Designing a minibinder for a nucleotidyltransferase family protein

The starting design is a 65-residue helical minibinder, modelled with two of its helices and its C-terminal tail against a nucleotidyltransferase family protein from Eubacteriales.

Target: MFNTLQKVARELNKSNIRWAIGASILLKEYKIINKVNDIDIIVDIKDVKKLDSILKNIGIRKEGNENLNYSTKYFYEYVVDGIDIDVMADFTINHENGKYIVLLDEKSITSYKSLNGVIVPFMSLEDWYIIYQLIKGRDKKVSLIEKYLKENGIKHRELIERALVKDLPGNIKSRLENIIN

Starting binder: MKELEKIFKKMTLDELDEVLNALSDLEEEYEKNPEDPINKRILKRIKEIKELVKKVMKEVFGQSA

On the binder's second helix, D14, D17, E18 and D25 form salt bridges with a basic stretch of the target made up of R138, K140, K141 and K35. On its third helix, K54 and K58 pair with E77, D84 and D86 on the target's strands. In the tail, Q63 rests against the target's Y70, F75 and F91. Every structure and every effect on binding described here comes from computation, not experiment.

1. Q: What happens when the starting design takes D25N/K54E/V60R/A65F? A: The variant is far less likely to bind, by the model, and is dropped. It yields no reliable placement, so its contacts cannot be read. D25N and K54E remove the charges that paired with the target's K35 and D84, which may matter, but no single swap can be blamed.

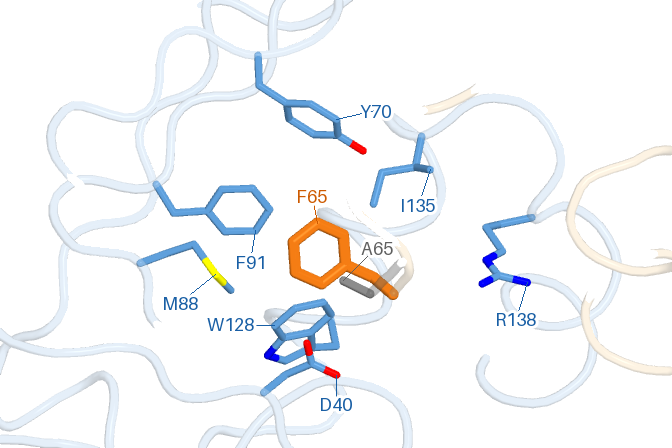
The binder's A65F near target D40, Y70, F91 and W128, with the old side chain gray, the new one orange and target residues blue. Only one of the repeated predictions is pictured each time, with dashes for its possible hydrogen bonds; the text goes by what most predictions agree on, which may be fewer bonds.

2. Q: What does N21E do on the second helix? A: Predicted binding is about unchanged, and the swap is not kept. Glutamate still lies against the target's K35 but loses asparagine's hydrogen bond to target N37. A negative charge beside a lysine looks attractive, yet no salt bridge appears.

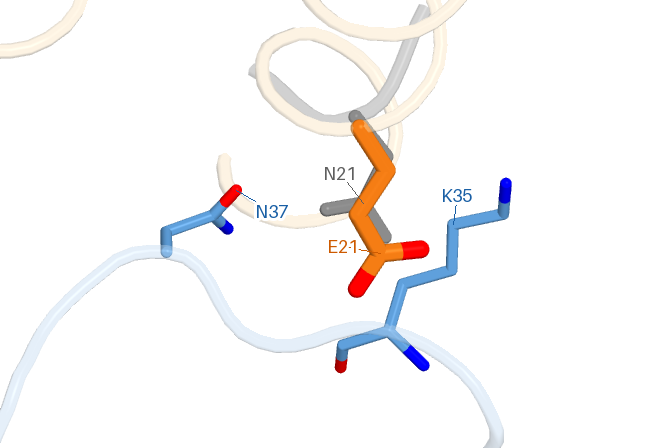
N21E beside the target's K35 and N37.

3. Q: How does a charge reversal on the same helix, E28K, fare? A: The calculation is indifferent, so E28 stays. Neither side chain makes lasting contact with the target, which probably explains why the charge matters so little.

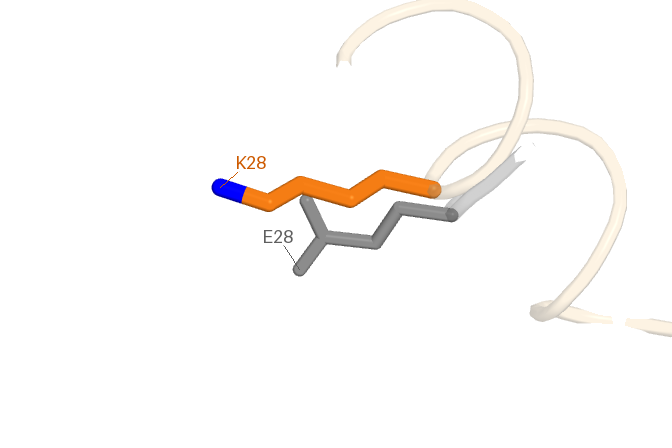
E28K, with no target residue near enough to draw.

4. Q: What follows from A65N at the tip of the tail? A: The variant is about as likely to bind, by the model, and is set aside. The backbone keeps its hydrogen bond to target R138 and adds one to Y132, while asparagine touches D40. Extra contacts do not automatically bring a gain.

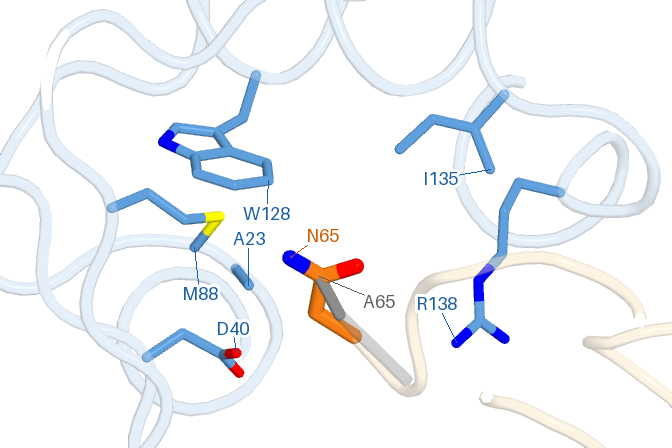
A65N among the target's D40, M88, W128 and R138.

5. Q: What is the effect of D14W on the second helix? A: It is predicted to impair binding and is rejected. The aspartate forms a salt bridge with target R138 and hydrogen bonds to the backbone of G137, D139 and K140. Tryptophan instead leans on K140 and L144, the binder shifts, and its D17 and E18 lose salt bridges to R138 and K140. The bulky ring seems a poor trade for that polar network.

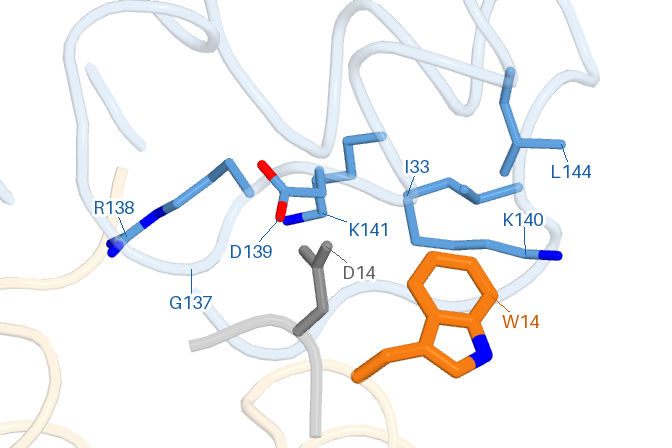
D14W near the target's G137, R138, K140 and L144.

6. Q: What about S24N, further along that helix? A: This swap is favored by the calculation, and the variant becomes the current lead. Serine only grazes the target's N37, whereas asparagine hydrogen bonds to it. The longer amide probably supplies the missing reach, and the gain comes despite a lost backbone hydrogen bond between binder E59 and target N67.

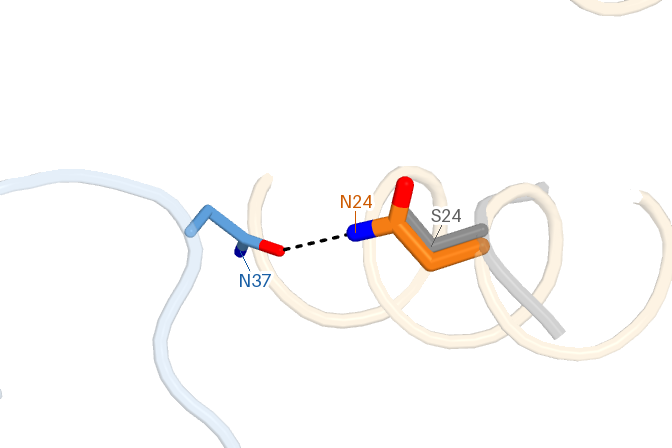
S24N next to the target's N37.

7. Q: How does the current lead respond to L13F? A: Predicted binding is severely impaired, so leucine stays. Both side chains sit against target G137 and R138, but phenylalanine loses the backbone hydrogen bond to R138. The binder shifts, and its T12 and D14 give up contacts with that loop. New contacts elsewhere, including binder F61 against target K136, apparently fail to compensate in this setting.

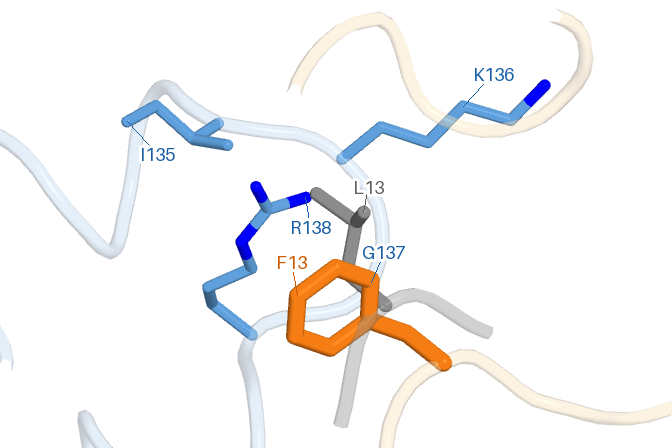
L13F beside the target loop from I135 to R138.

8. Q: What does one extra methylene do in D17E? A: The calculation disfavors it, and it is not kept. Aspartate bridges to both R138 and K141 of the target, while glutamate retains only K141. Binder residues 12 to 14 also lose contacts with target G137 and R138, although F61 gains some there. Side-chain length evidently matters even when charge is conserved.

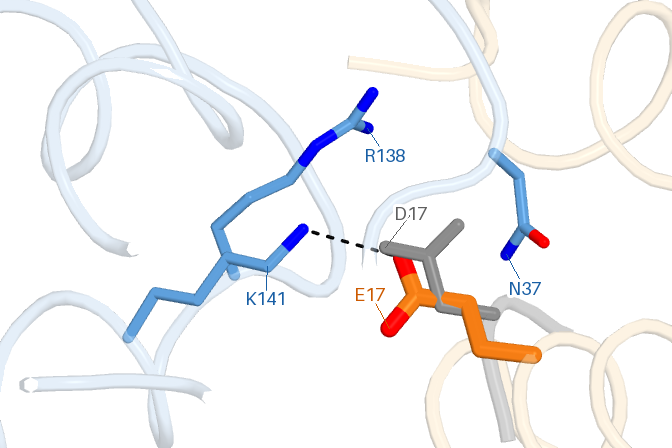
D17E with the target's N37, R138 and K141.

9. Q: What comes of Q63G in the tail? A: It is predicted to improve binding and joins S24N in the current lead. Glutamine lies against target Y70 and F75 and hydrogen bonds to T72; glycine has no persistent contact, although binder E59 regains its backbone bond to target N67. The contacts do not readily explain the gain. Glycine may let the tail adopt a more comfortable shape.

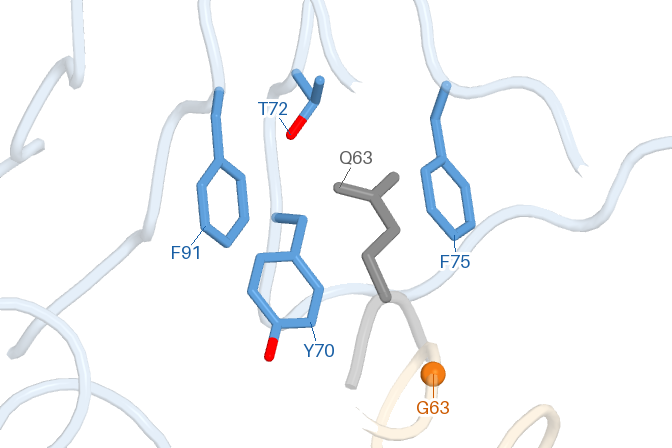
Q63G near the target's Y70, T72, F75 and F91.

10. Q: What happens with L13F/D17E/N21H/A65F together? A: The variant is more likely to bind, by the model, and all four swaps enter the current lead. Alanine 65 offered just a backbone hydrogen bond to target R138; phenylalanine keeps it and nestles against D40, Y70, F75, F91, W128 and I135, a largely hydrophobic pocket suited to a ring. H21 preserves the hydrogen bond to target N37 and spreads across K35, V36 and N37. F13 and E17 again give up bonds to R138, and the binder shifts, bringing F61 against target G137. L13F and D17E were each disfavored alone, and A65F belonged to the discarded first variant, so context appears decisive. No one swap can take the credit.

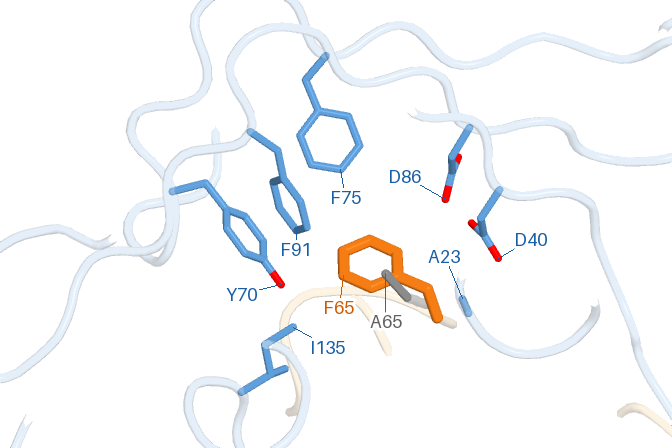
A65F among the target's D40, Y70, F75, F91 and I135.

11. Q: What does F61Y do on the third helix? A: Predicted binding hardly moves, and F61 is retained. Either ring rests on target K136 and G137, with a backbone hydrogen bond to R138. The added hydroxyl finds no partner on the target, and binder F65 loses touch with target W128.

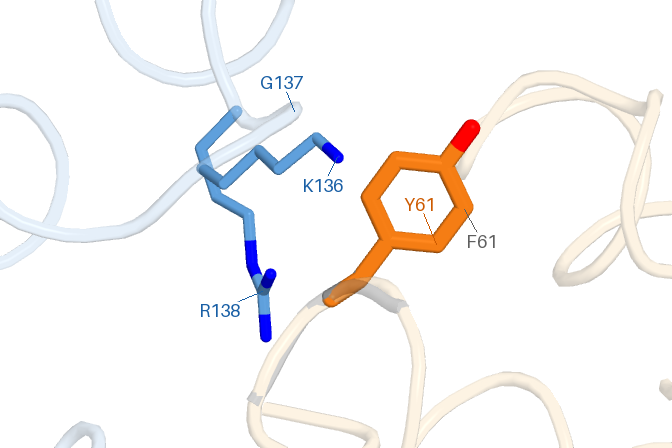
F61Y against the target's K136, G137 and R138.

12. Q: And F65M at the end of the tail? A: The calculation rates the two about equally, so F65 stays. Methionine keeps target Y70, F75, F91 and W128, gives up D40 and I135, and adds M88. Its backbone bonds to Y132 instead of R138. A flexible hydrophobic chain seems able to stand in for the ring.

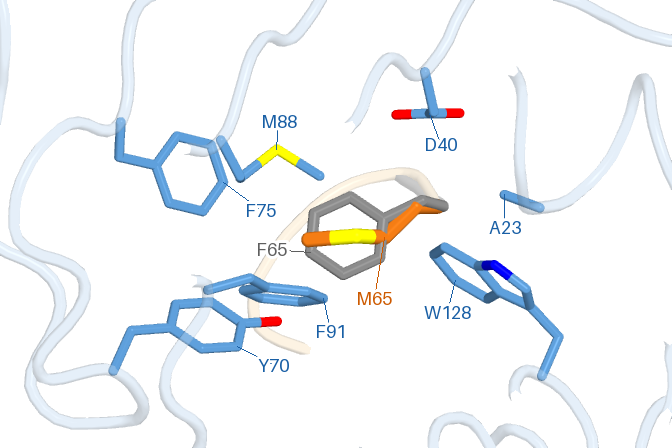
F65M among the target's Y70, F75, M88, F91 and W128.

13. Q: How does F13L/K58V/F61M/F65Y compare with the current lead? A: It is strongly disfavored by the calculation and is discarded. Valine at 58 loses the salt bridge to target E77 and the backbone bond to N67. Methionine at 61 leaves the target's K136–R138 loop and only brushes N67, N69 and Y70. Y65 still occupies the pocket, and L13 touches R138, with binder T12 and D14 recovering contacts on that loop. The losses at 58 and 61 are plausible causes, but neither is tested alone.

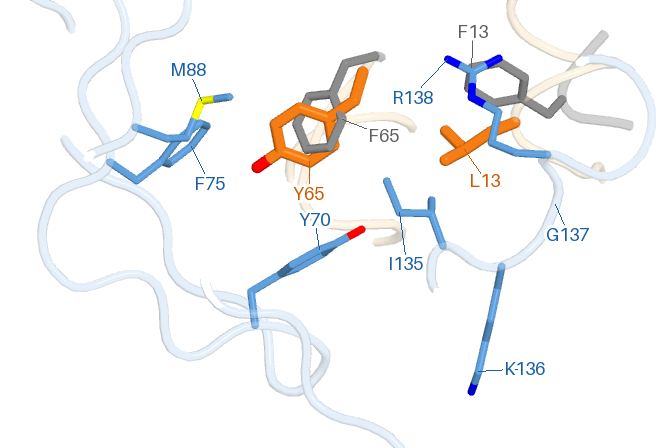
F65Y and F13L with the target's Y70, F75, M88, G137 and R138.

14. Q: What does adding a methyl group with G62A do? A: It leaves predicted binding essentially level and is not adopted. Alanine keeps the backbone hydrogen bond to target Y70 and adds contact with N69 and Y70, while binder K58 loses its backbone bond to target N67. These small changes may cancel.

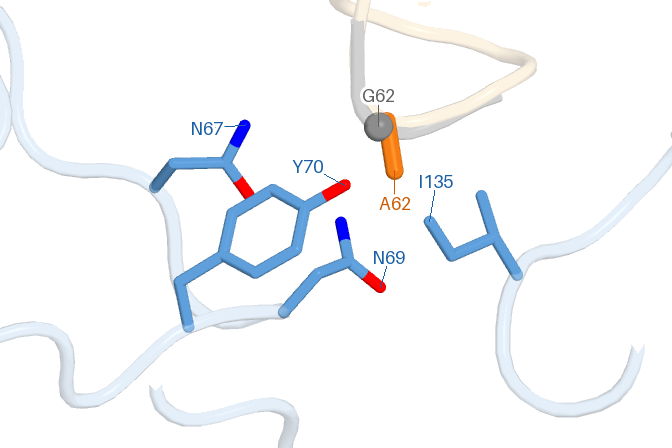
G62A near the target's N67, N69 and Y70.

15. Q: What is the result of H21D on the second helix? A: The variant is neither more nor less likely to bind, by the model, and H21 remains. Aspartate still touches target K35 and hydrogen bonds to N37, but loses the ring's broader contact with V36 and N37. That extra surface appears to contribute little.

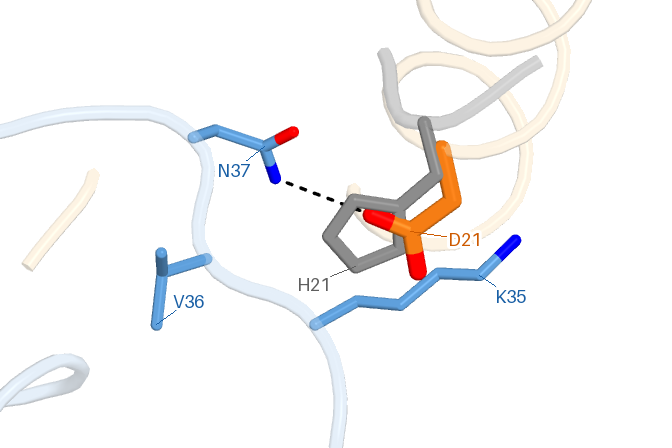
H21D beside the target's K35, V36 and N37.

The best design overall is variant 10, which carries L13F/D17E/N21H/S24N/Q63G/A65F. It is predicted to bind far better than the starting design, and its interface is modelled with confidence.

Final binder: MKELEKIFKKMTFDELEEVLHALNDLEEEYEKNPEDPINKRILKRIKEIKELVKKVMKEVFGGSF

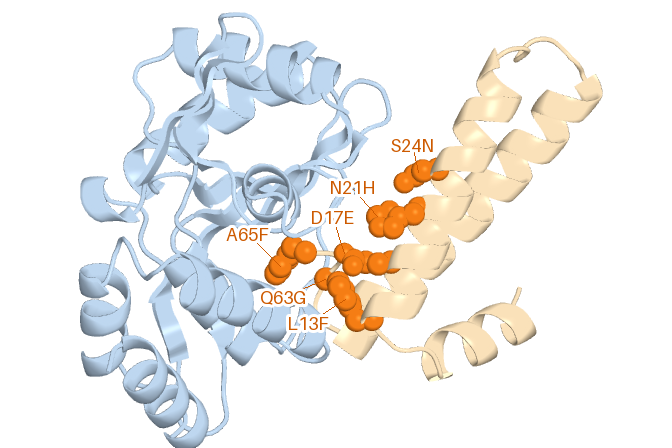
The whole final complex, with the target pale blue, the binder pale orange and the side chains that differ from the start as orange spheres.

What, then, does this target want? Along the binder's second helix, the predictions favor an asparagine at 24 that reaches target N37, while 21 accepts several polar side chains and 28 tolerates either charge. The best design also matches charges: its E17 and D25 meet target K141 and K35, and its K54 and K58 meet D84 and E77. Variants that remove the charges at 25, 54 or 58 fare badly, though always alongside other swaps.

Toward the C-terminus, the predictions favor glycine at 63 and accept a small residue at 62. They are consistent with an aromatic ring at 61 against target K136 and G137, and with phenylalanine or methionine at 65 in the pocket lined by Y70, F75, F91 and W128. They argue against tryptophan at 14, and against introducing F13 or E17 singly: near the target's R138 loop, those swaps are favored only as part of the combination with H21 and F65.